Student: The target is a DUF1844 domain-containing protein from Gemmatimonadota, possibly just one domain of it: MNPHFASIVLGLAHQANTALEGTLPPGAAEHGAGDARQVAQTLIDTLGMLEEKTKGNLEADEVQLLNETLVALRFRFVQQGQAEKVSDDGQA

The starting design is a 91-residue minibinder: SRKEIIERVKRQLKSNKDFLEFVKRLAERYAKKGKLDKALKRIVRGLLGFIEKIELKKLKKEAGDDDEEVKKLLKEAKKLIKEIKKILEEN

Here is the predicted structure of the unmutated complex.
């Protein structure tokens, strides 16, 4: 396992997970909860790009880490979208 | 409002617990394969330190000491961190 690879994957995963719960860096929060979801989507897409660009060049445990991370984040992204729908209903 | 701050903190603590459970599963699997090397241990320890020393501390400060569920979630997150550290030390 290359430590720089693991650091990138786990670091981006943590940031994406944090953004999905609506926690953004200062300044980004001025755009509201929709921006947090866009930040999370961007981080997930970044990991997907990393998977595509590194295909055939990763060790088996690196492939597994990246794949499992993407599956978990994509599941959380869908769950967060359902929570956002509940908020919209409360405004109606 | 105070109530909405507490609920947001609870959601974030639950999310931190979910992430820590994922990290624990990762550490256990790599330990069983004999692939929990020094470099991976260092990365995981750094991430655990950031969560515990920065994020959990910030959430505790935001919520205060009055909510029992926040206290419980904080204790559970710290327990997960200790369990992961133990896996890293033993393997």

Where do they meet?

Tutor: The site is mostly helical, running along target residues P3 to E21 and A60 to R76, with loop residues such as M1 at its edges. The binder faces it with its first two helices. Every structure and binding verdict here comes from computation rather than experiment.

Student: What does the binder replacement R29H do?

Tutor: It is predicted to weaken binding. R29, in helix 1, lies against target Q64 and forms a salt bridge with target E68. Histidine is shorter and mostly uncharged, so it probably cannot sustain that bridge, and the variant has no reliable pose.

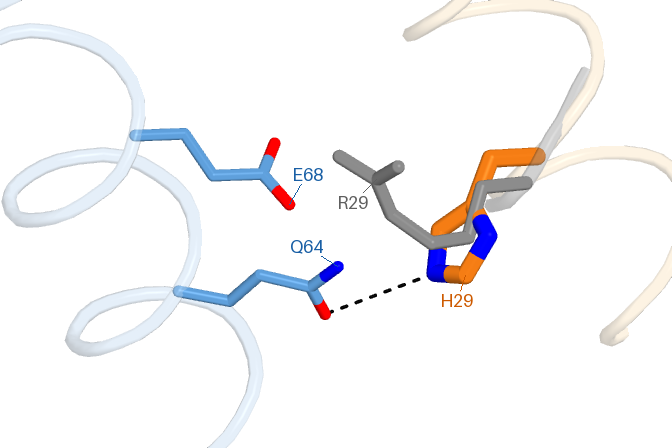
R29H near target Q64 and E68, with the old side chain gray, the new one orange and target residues blue. These views use one predicted model apiece and draw its polar contacts as dashes; the discussion ignores those that don't recur across predictions.

Student: And V9A/S15G, in helix 1?

Tutor: The pair is superior by the score and becomes the current lead. Position 9 has no consistent target contact either way. G15 keeps serine's backbone hydrogen bond to target N17 but gives up a second bond there and contact with target E21. Elsewhere, binder Y30 gains contact with target Q64, and binder D37 bonds to target M1's backbone. The fit may shift favorably, but neither replacement can be credited alone.

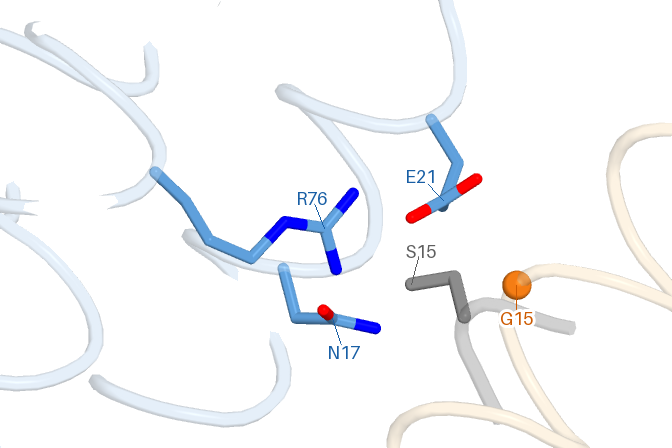
S15G beside target N17, E21 and R76.

Student: What about L47T, in helix 2?

Tutor: That variant is less likely to bind, by the model. Leucine rests against target H14; with the smaller, polar threonine, no dependable pose emerges. Threonine's branched side chain suits helices poorly, which might contribute.

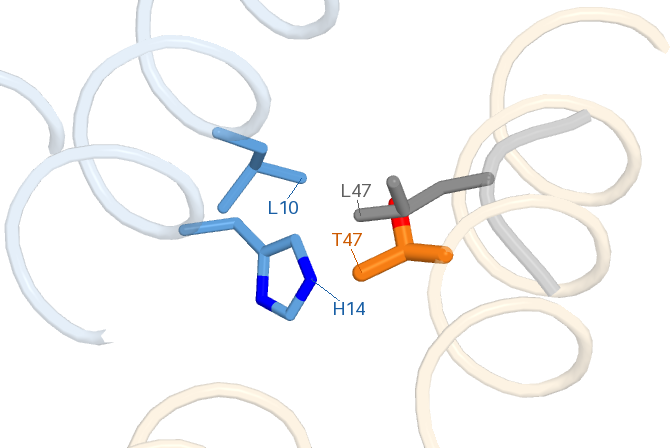
L47T near target L10 and H14.

Student: How does F19Y/F22M fare?

Tutor: It is expected to reduce affinity. In helix 1, F19 covers target A13, H14 and N17, while F22 meets target T69 and A72. The variant's placement is uncertain. An added hydroxyl or a lost ring could spoil this snug contact, but the trial cannot say which.

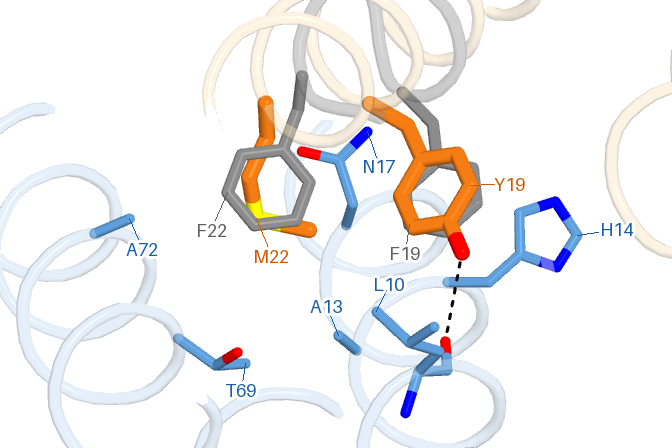
F19Y/F22M among target L10, A13, H14, N17, T69 and A72.

Student: What happens with L40A?

Tutor: It is far inferior by the score. L40, in helix 2, makes a hydrophobic contact with target M1, and the alanine variant has no trustworthy pose. A methyl group probably leaves too much space unfilled.

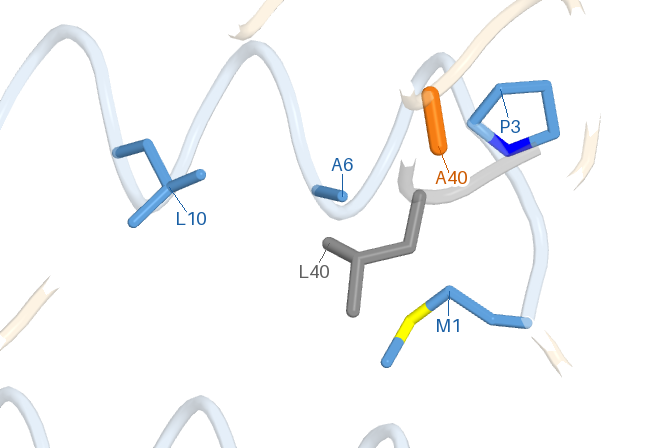
L40A near target M1, P3, A6 and L10.

Student: And Y30F, in helix 1?

Tutor: This is predicted to strengthen binding, and joins the current lead. Tyrosine hydrogen-bonds to the backbone of target D61 and L65 while touching both and Q64. Phenylalanine loses the bonds, keeps those three neighbors and adds target M1. Burying a hydroxyl here may cost more than its bonds repay.

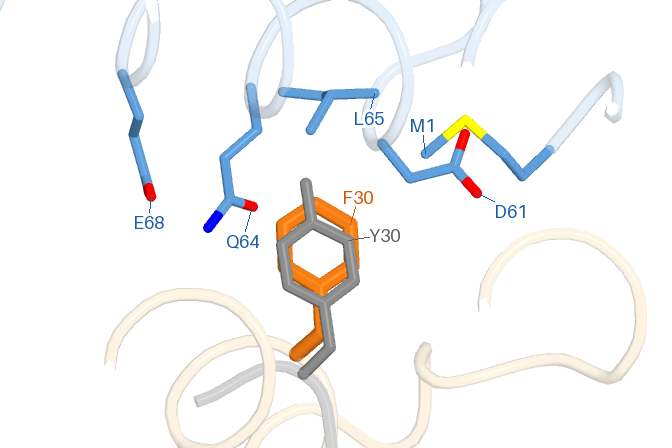
Y30F among target M1, D61, Q64, L65 and E68.

Student: What does I43L do?

Tutor: It is expected to reduce affinity sharply. I43, in helix 2, nestles against target P3, A6 and S7; leucine reaches only the latter two. Binder D37 and L40 also lose target M1. The side chains are equal in size, so shape seems to matter.

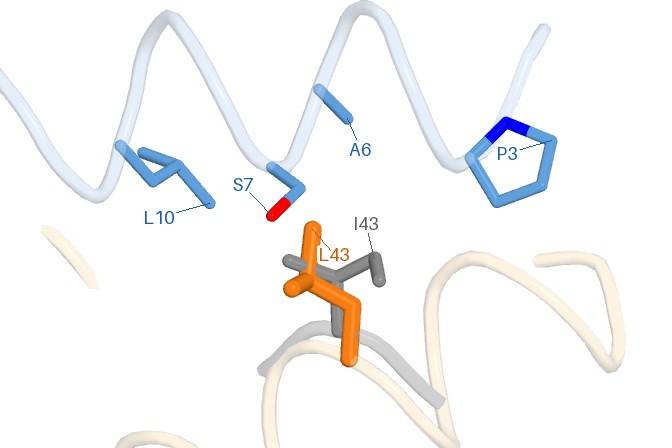
I43L beside target P3, A6, S7 and L10.

Student: And F30L/I43P?

Tutor: By the model, it is much less likely to bind. L30 merely grazes target Q64, abandoning the ring's contacts with target M1, D61 and L65. P43 keeps isoleucine's neighbors, but proline tends to distort helices. Either could be responsible.

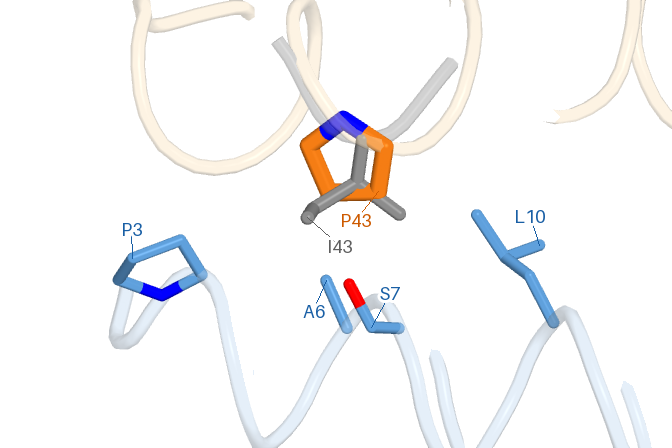
I43P beside target P3, A6, S7 and L10.

Student: What about L40A again, now with binder F30 present?

Tutor: Once more, it is predicted to weaken binding greatly. Leucine's contact with target M1 gives way to an uncertain pose, so F30 apparently cannot compensate.

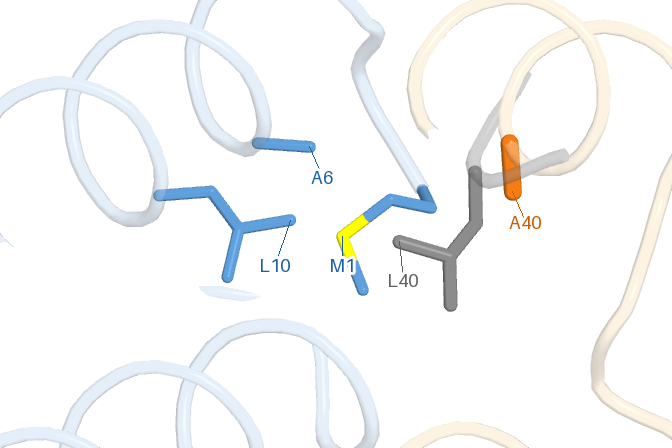
L40A, laid onto the earlier design's pose, near target M1, A6 and L10.

Student: How about F19L/D37I?

Tutor: The pair is far inferior by the score, with no credible pose. It removes the ring covering target A13, H14 and N17. It also replaces D37, a loop residue that bonds to target M1's backbone, though it sits near the like-charged target D61. Any relief of repulsion seems outweighed, but the two effects are inseparable.

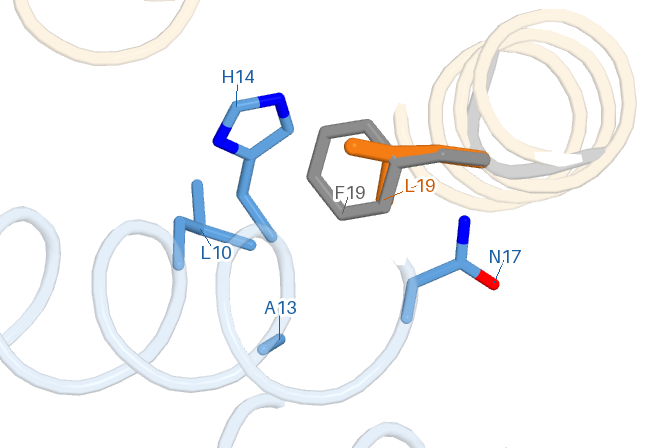
F19L, laid onto the earlier design's pose, near target L10, A13, H14 and N17.

Student: And D37E/A39F?

Tutor: Expect a large reduction in affinity; the model cannot place this variant with confidence. Glutamate keeps the charge but may misposition the bond to target M1. In helix 2, A39 sits against target P3, where phenylalanine may be too bulky.

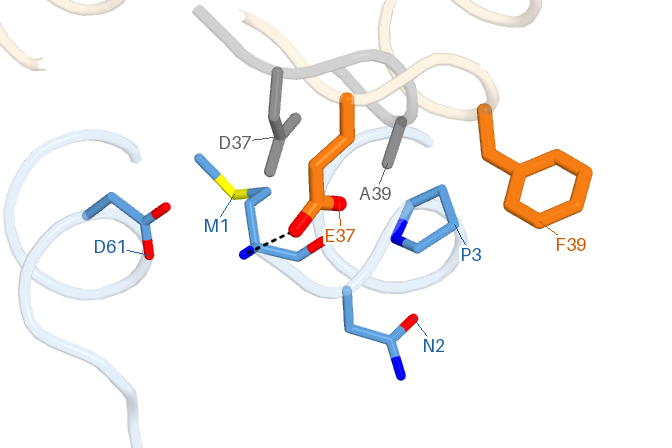
D37E/A39F near target M1, N2, P3 and D61.

Student: What does K35M do, in the loop?

Tutor: It is expected to enhance affinity, and the current lead takes it on. Lysine only skims target A60 and D61, whereas methionine settles against target D61 and Q64. Binder K33 gains contact with target Q64, though binder F30 loses target M1. Close nonpolar contact seems worth more here than a loosely placed positive charge.

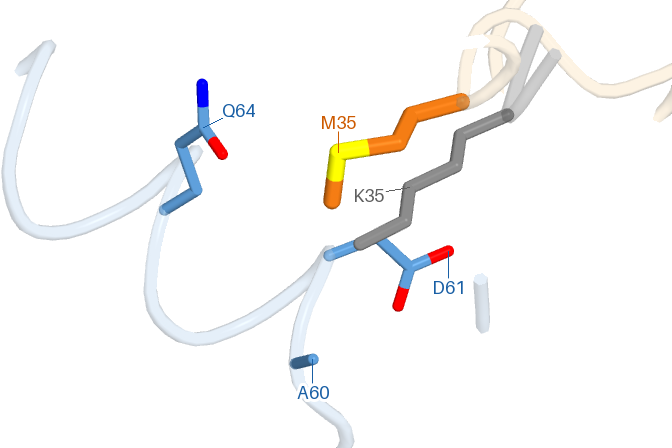
K35M beside target A60, D61 and Q64.

Student: And K33R/I51R?

Tutor: These are predicted to weaken binding substantially. In helix 1, position 33 trades its hydrogen bond and contact with target Q64 for a salt bridge to target E68. In helix 2, R51 still touches target H14, as isoleucine does, but brings a charge. Either change may hurt; a new salt bridge guarantees nothing.

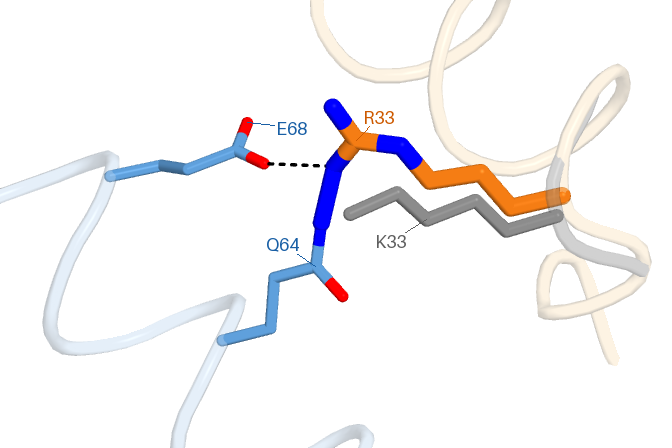
K33R near target Q64 and E68.

Student: What about N16T/D18A, in helix 1?

Tutor: This design is more likely to bind, by the model, and becomes the current lead. T16 hydrogen-bonds to target H14, which asparagine only brushes. A18 gives up a salt bridge with target R76 but removes a negative charge near target E21. Binder R11 gains target E21 and G22, and binder Q12 gains a backbone bond to target T23, while binder G15 loses its bond to target N17. Relieved repulsion may help, though neither replacement is isolated.

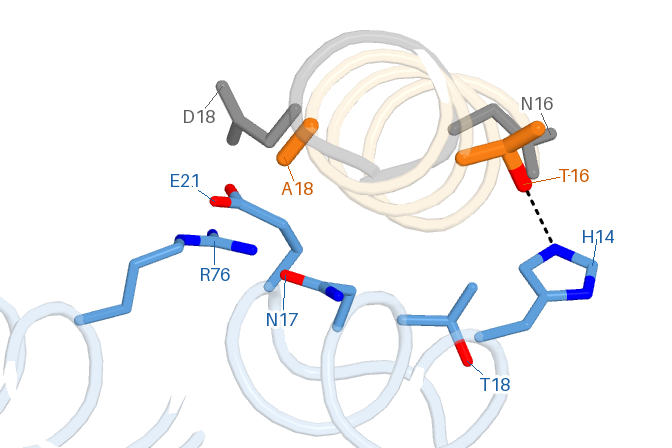
N16T/D18A among target H14, N17, T18, E21 and R76.

Student: How does R11K/T16V fare?

Tutor: It is about level by the score, so the current lead stands. K11 only grazes target E21 and T23, and valine cannot form threonine's bond to target H14. Binder Q12 and I51 also lose their links to target T23 and H14, respectively. These contacts appear dispensable.

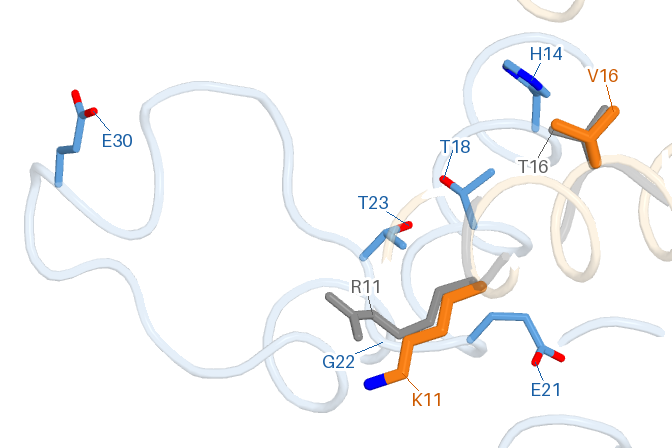
R11K/T16V near target H14, T18, E21, G22, T23 and E30.

Student: And F22W?

Tutor: The model makes it less likely to bind. Tryptophan keeps target T69 and A72 but exchanges target E68 for L10. Meanwhile, binder F19 loses target L10 and binder L26 loses target E68. The larger ring probably displaces its neighbors.

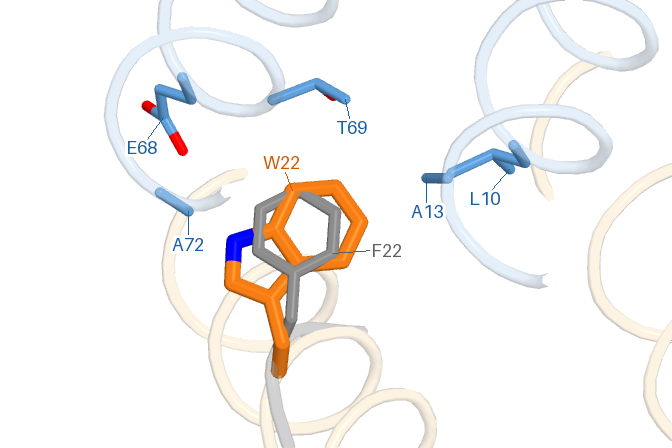
F22W among target L10, A13, E68, T69 and A72.

Student: What happens with T16N/L47G?

Tutor: Predicted binding is essentially unchanged, and neither is kept. N16 retains the bond to target H14, while G47 loses leucine's contact, now with target L10. So leucine seems nonessential in this design, and the contacts do not explain the earlier L47T result.

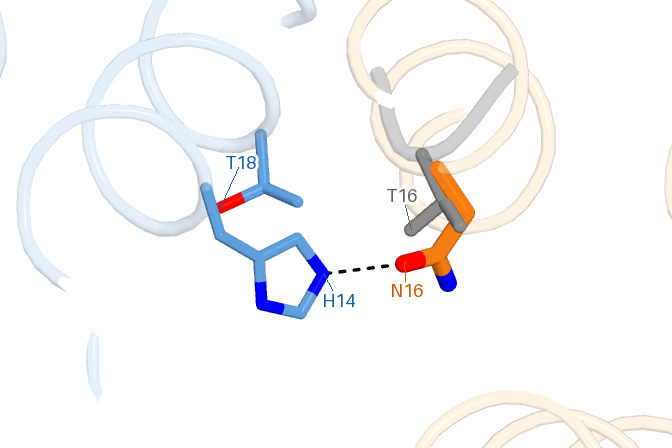
T16N beside target H14 and T18.

Student: And E4M/L40I?

Tutor: The combination is inferior by the score. Position 4, in helix 1, has no lasting target contact either way. I40 still touches target M1, and binder Q12 gains target T18, so the contacts offer no clear explanation.

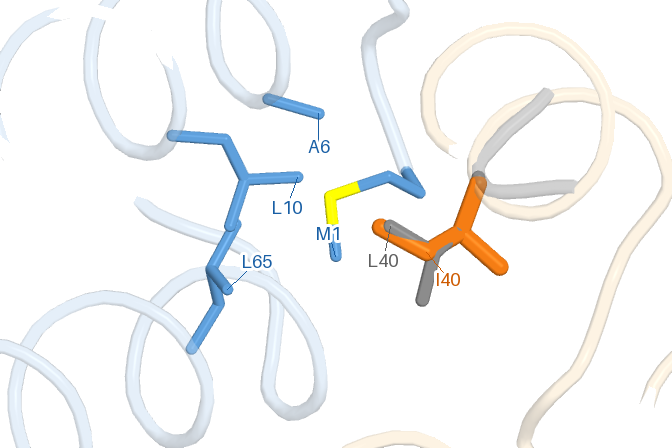
L40I near target M1, A6, L10 and L65.

Student: What about R11K alone?

Tutor: It is expected to leave affinity about the same, and is not adopted. Lysine lies along target E21 and G22 as arginine does, suggesting that either long, positive side chain serves.

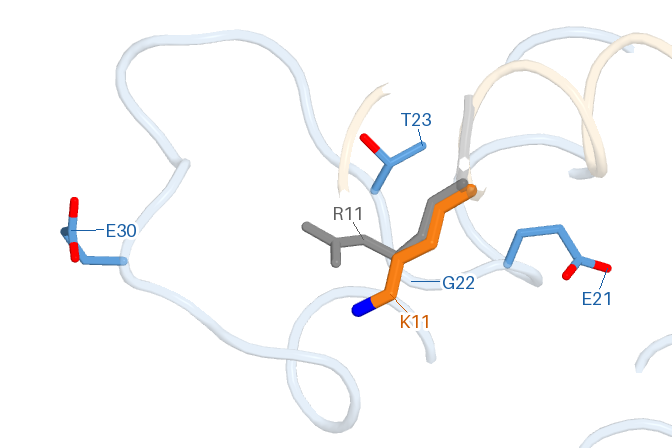
R11K near target E21, G22, T23 and E30.

Student: Which design is best overall?

Tutor: The one carrying V9A/S15G/N16T/D18A/Y30F/K35M. It is far superior to the start by the score, with a confidently predicted interface: SRKEIIERAKRQLKGTKAFLEFVKRLAERFAKKGMLDKALKRIVRGLLGFIEKIELKKLKKEAGDDDEEVKKLLKEAKKLIKEIKKILEEN

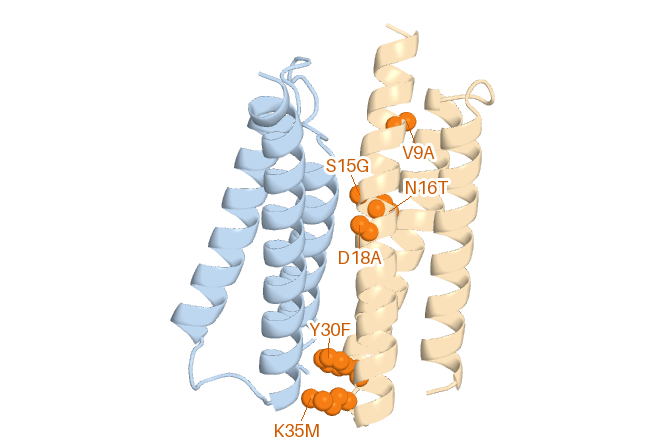
The final complex, with the target pale blue, the binder pale orange and side chains that differ from the start as orange spheres.

Student: So what does this target want from a binder?

Tutor: The predictions favor a closely fitted hydrophobic face: binder F19 over target L10, A13, H14 and N17, F22 by target T69 and A72, and F30 by target Q64 and L65. They also favor L40 against target M1, I43 against target P3, A6 and S7, and M35 against target D61 and Q64.

Among polar contacts, they support R29 paired with target E68. D37 bonded to target M1, K33 bonded to target Q64 and a small A39 are reasonable to keep, though these, like F19, change only in paired trials. Binder positions 11 and 16 look tolerant, and an uncharged position 18 may suit nearby target E21.

They argue against histidine at binder position 29, tryptophan at 22, alanine at 40, leucine at 43 and threonine at 47, and against adding polar bonds at the expense of fit.